Target: CSD domain-containing protein, from Thermoplasmata: MNDRLRELLNPVVGLCRDCEEELKDKMKCAMCGRDLYSYEGKVYECPICGNFYCSECWEKMEGHEIYKGVIKRWFEKRNYGFIKSKKFRKDVFIHADDADFIPEVGEKVEFEVEDTDRGPRARKIRKAK
Starting binder, a minibinder of 89 residues: QPPPPPGEPIYIEAEFRSLDRLESFLRQLRADPEFRVRIKDLERPGGKGSYRNLVIFIIDRNTGQEYYLWVRVYYSSSEEARLRRIIRQ

Computed backbone of the complex, before any changes:
Amino acid sequence: MNDRLRELLNPVVGLCRDCEEELKDKMKCAMCGRDLYSYEGKVYECPICGNFYCSECWEKMEGHEIYKGVIKRWFEKRNYGFIKSKKFRKDVFIHADDADFIPEVGEKVEFEVEDTDRGPRARKIRKAK
Amino acid sequence: QPPPPPGEPIYIEAEFRSLDRLESFLRQLRADPEFRVRIKDLERPGGKGSYRNLVIFIIDRNTGQEYYLWVRVYYSSSEEARLRRIIRQ
């Protein structure tokens, strides 16, 4: 190793005897397997699992947090309503176009959330068990 | 395990406890005419605990020896703009 570089890194550095293969494996997209060292797009680390993803795969996974709630109000003739959820201070807006069932007050639901300038809006809404 | 032959990359792990330490290291590295330096920032959206992983690619211009530094730096979330400036240099 270059002597100047060694001096700059002392004392914060250990040469990792086995880390070449580990670092190479970390720098592969956990979804598609592409090499992330050469990938020109942004690279993302999942803060939960620690895997790395190319931006193309990361965007496919974005917005997948699932929330639970109960339909609080439903305006049948207008095809919209509101979900009460412990995770949100405001009720979450629901439109019939985003549900795969006919919404009813009291129904337990699971949903994704999109933040809008009018507040949280539920997407991909389905009945909960 | 023997060191890789000249021309094969050397992989190094490094940890910096603050942006001050990372910035000092990068300033000295970038100022040295023997080295070419490039940084790949690894985005960490929504992460808890304030750290960032970076890959610092270094070429020794005299020998052609390549180094990949896997770097973790700890910083305050209020220092995000400063971190981005340090990397962009």
All structures and outcomes described here were computed by a structure prediction model, and none has been tested by experiment.

The variant N53D, a replacement on the binder's strand 3, was a poorer predicted binder than the reference, which at this point was the starting design. In the reference, the binder's N53 formed a hydrogen bond with the target's E45. With D53 in its place, the model no longer gave a confident placement at the interface. A likely reason is charge: asparagine is neutral, whereas aspartate is negative and would face another negative side chain in E45. The reference was unchanged.

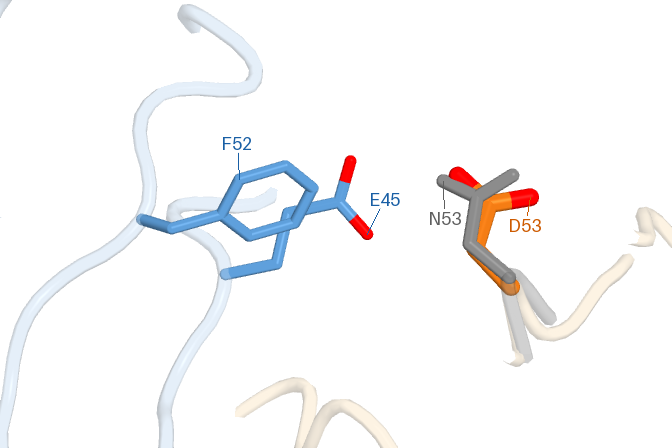
Close-up of N53D, with the old side chain in gray, the new one in orange and the target's residues, including E45 and F52, in blue. Throughout, dashed lines are the polar contacts of just the one model drawn; some don't hold up in repeat predictions, and the text doesn't count them.

The next variant combined A14S on strand 1 with L29W on helix 1, and it came out behind the reference in the prediction. Both original residues made only light contact with the target, A14 near V12 and V13 and L29 near L5 and L8. Neither new residue was placed with confidence. The replacements put a polar hydroxyl near two valines and a much bulkier ring near two leucines, and either could plausibly have disturbed a close fit. Because they were made together, the loss cannot be assigned to one of them. The starting design remained the reference.

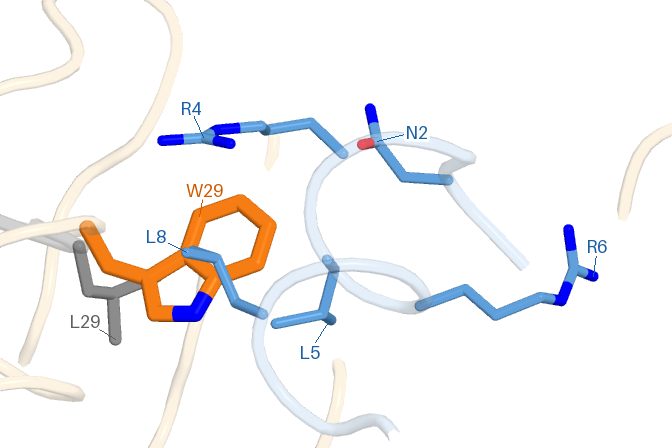
Close-up of L29W, with the variant laid onto the earlier design's pose and the target's N2, R4, L5, R6 and L8 drawn.

E43M and W70D were then tested together, and predicted binding was reduced. E43, in a binder loop, had formed a salt bridge with the target's K42, touched Y44, and shared backbone hydrogen bonds with V43 and E45. W70, on strand 4, had rested against L23, K26, M27 and F52. The model was not confident of either new residue's position. Methionine cannot pair with K42 by charge, and aspartate is a poor match for a largely hydrophobic pocket, so both changes may have contributed. This variant does not separate them, and the reference stayed as it was.

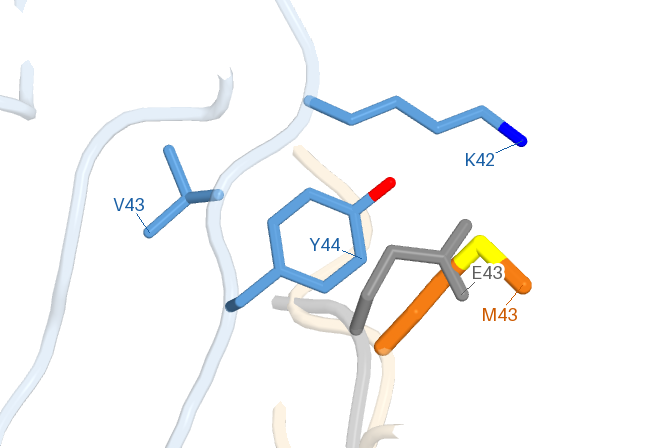
Close-up of E43M, with the target's K42, V43 and Y44 drawn.

The variant carrying K40I on strand 2 and E43D in the neighboring loop was predicted to diminish binding. The side chain of K40 had formed a hydrogen bond to the backbone of the target's Y39, while E43 had made the contacts with K42, V43, Y44 and E45 described above. Neither replacement had a confident pose in the model. Isoleucine has no polar group with which to replace the lysine's hydrogen bond. Aspartate keeps the negative charge of glutamate but is shorter, so it may reach K42 less well. The two effects were not isolated, and the variant was not carried forward.

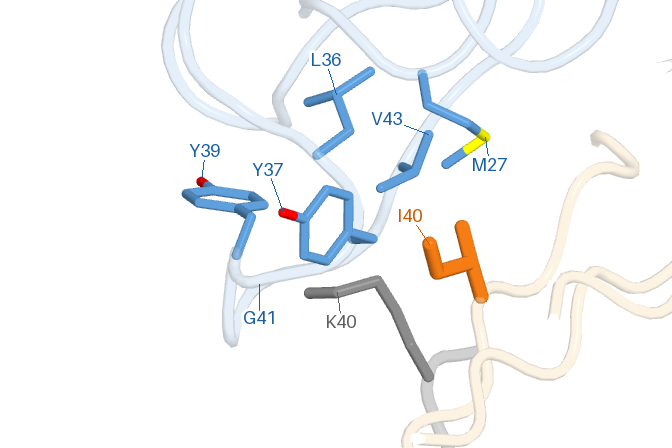
Close-up of K40I, with the target's M27, L36, Y37, Y39, G41 and V43 drawn.

With E43K and R44Y, two adjacent replacements in the same loop, the predicted effect was negative. E43 had been paired with K42, and R44 had formed a salt bridge with the target's E45. The model could not place K43 or Y44 of the binder with confidence. The likely problem is lost charge matching: K43 would bring a positive charge toward the positive K42, and tyrosine offers E45 no opposite charge. How much each replacement cost remains unknown. The starting design was still the reference.

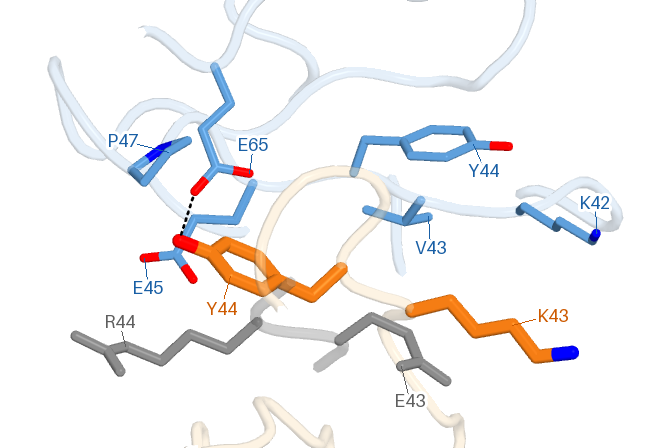
Close-up of E43K and R44Y, with the target's K42, V43, Y44, E45, P47 and E65 drawn.

The variant I12K and K40E, with replacements on strands 1 and 2, was a far poorer predicted binder. I12 had lain against the target's L9 and L15, and K40 had held its side-chain hydrogen bond to the backbone of Y39. Both new residues lacked a confident position. Placing a charged lysine where a hydrophobic isoleucine had met two leucines is probably costly, although the reversal of charge at position 40 may also have contributed. The reference did not change.

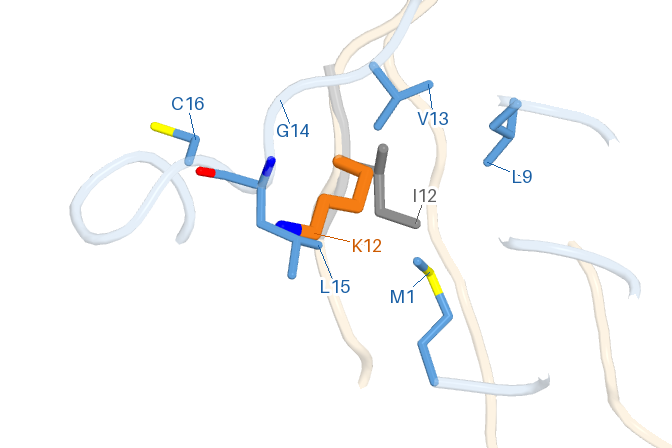
Close-up of I12K, with the variant laid onto the earlier design's pose and the target's M1, L9, V13, G14, L15 and C16 drawn.

W70F, a single replacement on strand 4, came out ahead of the reference in the prediction. The new phenylalanine kept every contact of the tryptophan, touching L23, K26, M27 and F52. Elsewhere, the binder's E8 gained a salt bridge with K24 and K40 gained contact with V43, while V55 lost its contact with M27. Phenylalanine is aromatic like tryptophan but smaller, so it may fill the same pocket with less crowding. W70F was carried forward, and the design containing it became the reference.

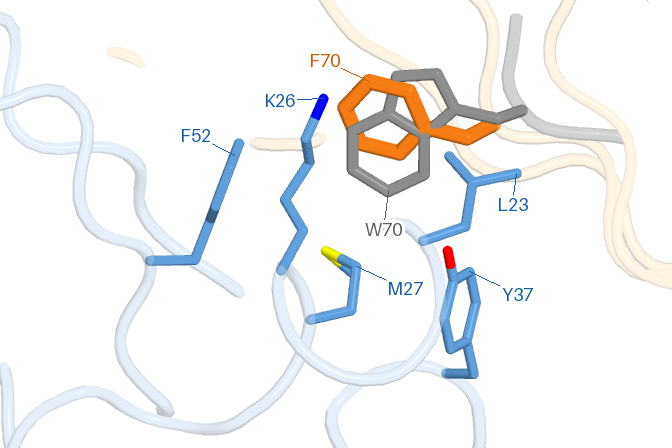
Close-up of W70F, with the target's L23, K26, M27, Y37 and F52 drawn.

D32S and G47A, in two separate binder loops, were added to that design, and predicted binding was improved. D32 had formed a salt bridge with the target's R4, whereas S32 made only slight contact with it. Residue 47 stayed at the edge of P47 both before and after the change. The binder's L29 also gained contact with L8. The contacts do not clearly explain the gain, since the most obvious change at the replaced positions was the loss of a salt bridge. Nor can the credit be divided between the two replacements. Both were kept, and this variant became the reference.

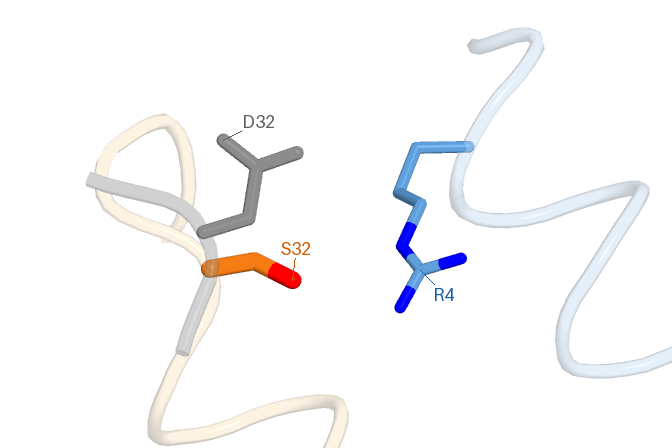
Close-up of D32S, with the target's R4 drawn.

The variant Q28E, on helix 1, left predicted binding about the same. Q28 had rested against the target's L8. E28 kept that contact and added a salt bridge with R4, as expected when a negative side chain lies near a positive one. Other changes accompanied it: I12 gained contact with V13, but L29 lost L8 and E34 lost R4. The new charge pair may simply have been offset by these losses. The replacement was not carried forward, so Q28 stayed in the reference.

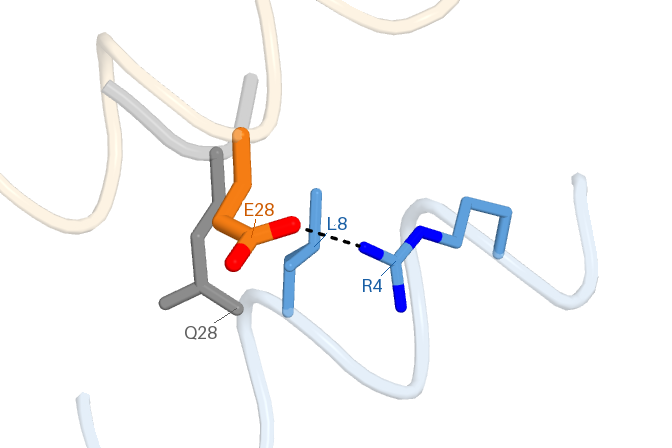
Close-up of Q28E, with the target's R4 and L8 drawn.

K48R in a loop and L69V on strand 4 were tested together, and predicted binding was essentially unchanged. Residue 48 had no lasting contact with the target as either lysine or arginine. L69 had only grazed L9, and V69 made no steady contact at all. A14 gained contact with V13. Both replacements were conservative, one keeping a positive charge and the other a hydrophobic side chain, and both were at positions of little contact, which fits the flat result. Neither was adopted.

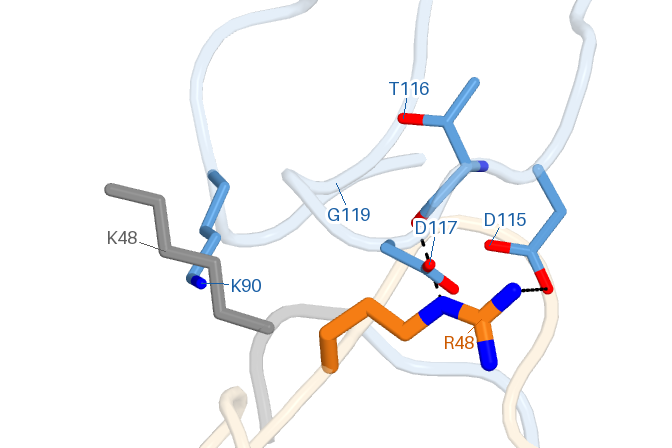
Close-up of K48R, with the old binder laid onto the new pose and the target's K90, D115, T116, D117 and G119 drawn.

F70D, made alone on strand 4, was predicted to diminish binding by a large margin. F70 had touched L23, K26, M27 and F52, and the model gave D70 no dependable position among them. Aspartate is small and negatively charged, and the nearby K26 evidently did not compensate for the lost aromatic contact with L23, M27 and F52. This isolated aspartate at position 70, which had earlier been tested only alongside E43M. The reference kept F70.

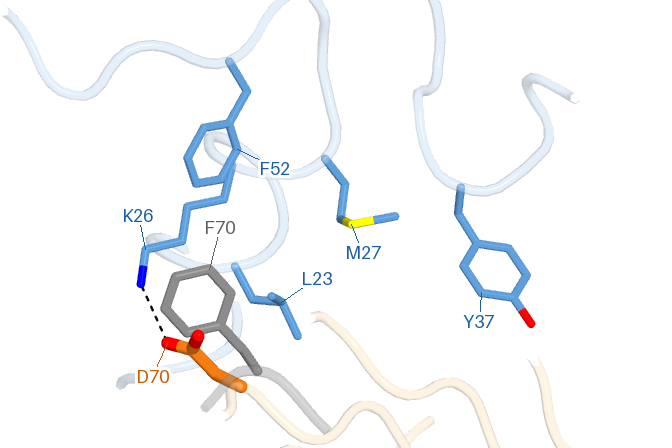
Close-up of F70D, with the target's L23, K26, M27, Y37 and F52 drawn.

A47F, a single loop replacement, gave a poorer predicted binder. Despite its much larger side chain, F47 touched the target's P47 no more firmly than A47 had. Meanwhile the binder's Y51 lost its hydrogen bond to E45. The added bulk therefore brought no clear new contact, and it may have disturbed the surrounding loop. The reference retained alanine at this position.

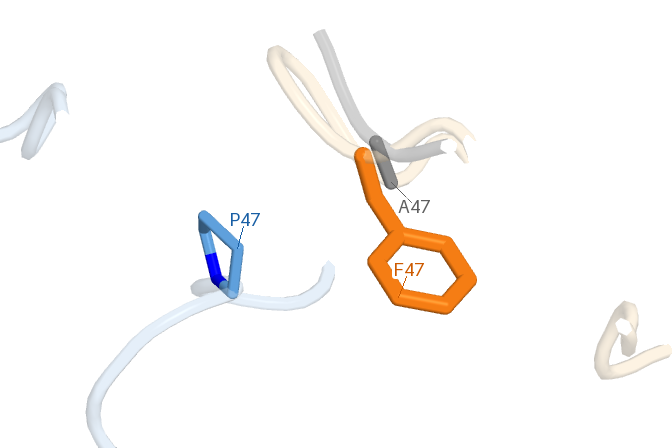
Close-up of A47F, with the old binder laid onto the new pose and the target's P47 drawn.

G46I in the loop and F70I on strand 4 were combined, and the variant fell far behind the reference in the prediction. G46 had made no steady contact, while I46 reached the target's P47 and Y67. At position 70, isoleucine still touched L23 and M27 but lost K26 and F52. V55 regained M27, and R44 lost E45. Isoleucine is hydrophobic but not aromatic, which may explain its poorer coverage of the pocket, though G46I could also have done harm. Neither replacement was kept.

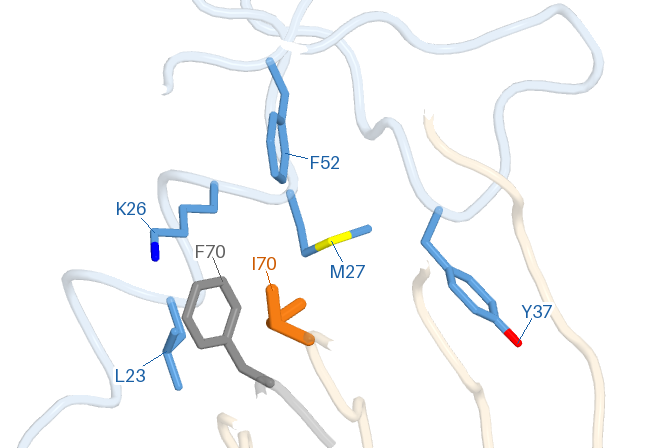
Close-up of F70I, with the target's L23, K26, M27, Y37 and F52 drawn.

A47V in the loop and Y68R on strand 4 were introduced together, and the predicted effect was positive. V47 made a firmer contact with the target's P47 than A47 had. R68 kept the contact with Y37 that Y68 had made, and K40 and F57 also came to rest against Y37. Against this, E43 lost Y44 and R44 lost its salt bridge with E45. The extra contact around P47 and Y37 probably outweighed those losses, but the two replacements were not separated. Both were carried forward in the new reference.

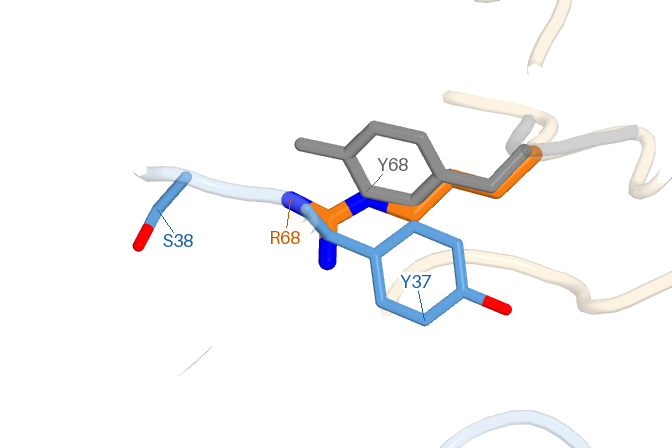
Close-up of Y68R, with the target's Y37 and S38 drawn.

S32T and P45L, in two binder loops, made a variant with reduced predicted binding. T32 touched R4 as lightly as S32 had, and L45 kept the contacts of P45 with Y44 and W58. Nearby, R44 regained its salt bridge with E45 and Y67 gained N2, but E43 lost its contact with K42 and a backbone hydrogen bond with V43. Leucine is more flexible than proline, which might have loosened the loop, but the contacts do not settle the matter. The reference was unchanged.

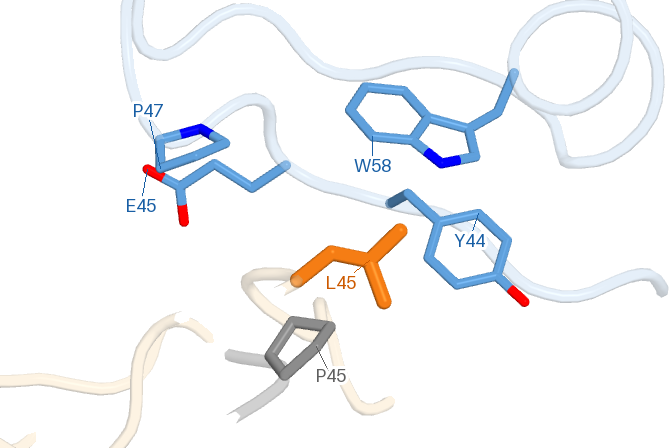
Close-up of P45L, with the target's Y44, E45, P47 and W58 drawn.

The paired loop replacements L42F and R44F were predicted to weaken binding severely. F42 kept the contacts of L42 with M27, V43 and F52, and F44 still touched E45 while adding P47. The surroundings were rearranged, however: P45 exchanged Y44 for P47, V47 lost P47, and Y51 exchanged its hydrogen bond with E45 for one with the target's R89. Two bulky rings were probably too much for this tightly packed loop. The variant was set aside.

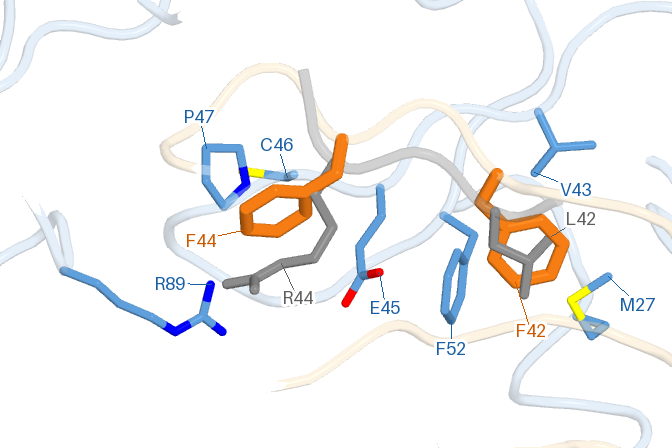
Close-up of L42F and R44F, with the old binder laid onto the new pose and the target's M27, V43, E45, C46, P47, F52 and R89 drawn.

L42F was also tested alone, and it too was a poorer predicted binder, though by less than the pair. F42 kept M27, V43 and F52 and added Y44. R44 regained its salt bridge with E45, and K40 formed a hydrogen bond to the backbone of L36, but K40 lost Y37 and E43 lost K42. The larger ring may have displaced these neighbors, although the tally of contacts alone would not have foretold a loss. The reference kept L42.

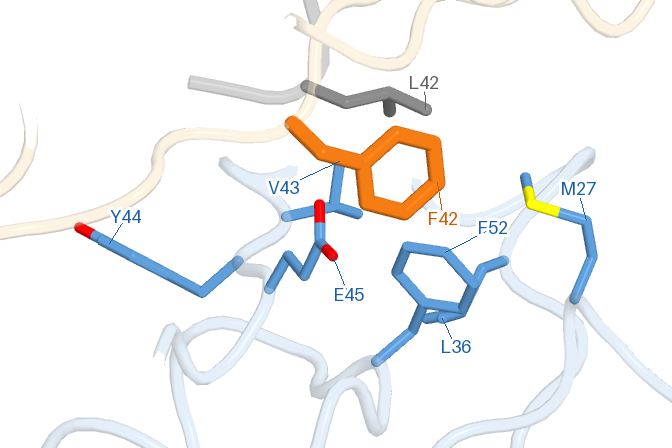
Close-up of L42F, with the target's M27, L36, V43, Y44, E45 and F52 drawn.

The best design overall was therefore the variant that introduced A47V and Y68R. It differed from the starting design by D32S, G47V, Y68R and W70F, and was a far better predicted binder, with a confidently modelled interface.

Final design: QPPPPPGEPIYIEAEFRSLDRLESFLRQLRASPEFRVRIKDLERPGVKGSYRNLVIFIIDRNTGQEYRLFVRVYYSSSEEARLRRIIRQ

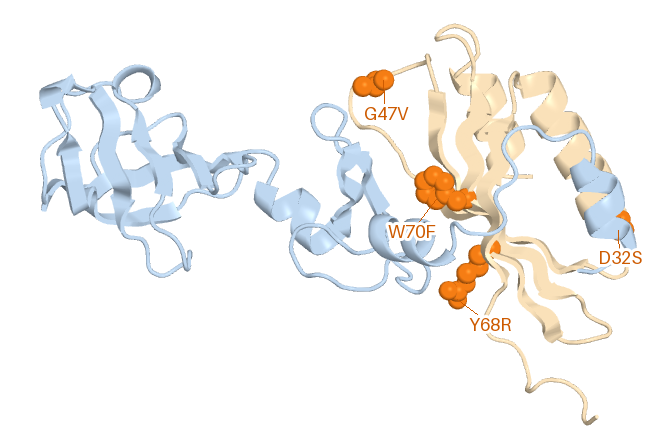
The whole final complex, with the target in pale blue, the binder in pale orange and the side chains that differ from the start shown as orange spheres.

For this target, the predictions favor a binder with an aromatic side chain at position 70, set against L23, K26, M27 and F52. Phenylalanine did better than tryptophan, aspartate was strongly disfavored, and isoleucine failed in company with G46I. Position 12, facing L15, appears to want a hydrophobic residue, since lysine there was part of a severe loss.

The loop from 42 to 45 carries much of the interface and was the least forgiving region. Leucine was preferred to phenylalanine at 42. Glutamate at 43, beside K42, outlasted aspartate, methionine and lysine, and arginine at 44, beside E45, outlasted tyrosine and phenylalanine, but all of those alternatives were tested in pairs. The same caution applies to proline at 45 and to lysine at 40, which reaches Y37 and the backbone of Y39.

Position 47, near P47, favored a modest side chain: valine was part of an improvement, while phenylalanine alone was harmful. At 68, arginine appears to suit the face of Y37, though it was tested only with A47V. Asparagine at 53 should stay neutral near E45. Position 28 accepted glutamine or glutamate equally, and the salt bridge from position 32 to R4 appears dispensable.

The changes to avoid are acids near E45 or in the pocket around F52, a positive charge against the leucines near position 12, and extra bulk in the 42 to 47 loop. New contacts alone were an unreliable guide, as several variants gained them and still lost predicted binding.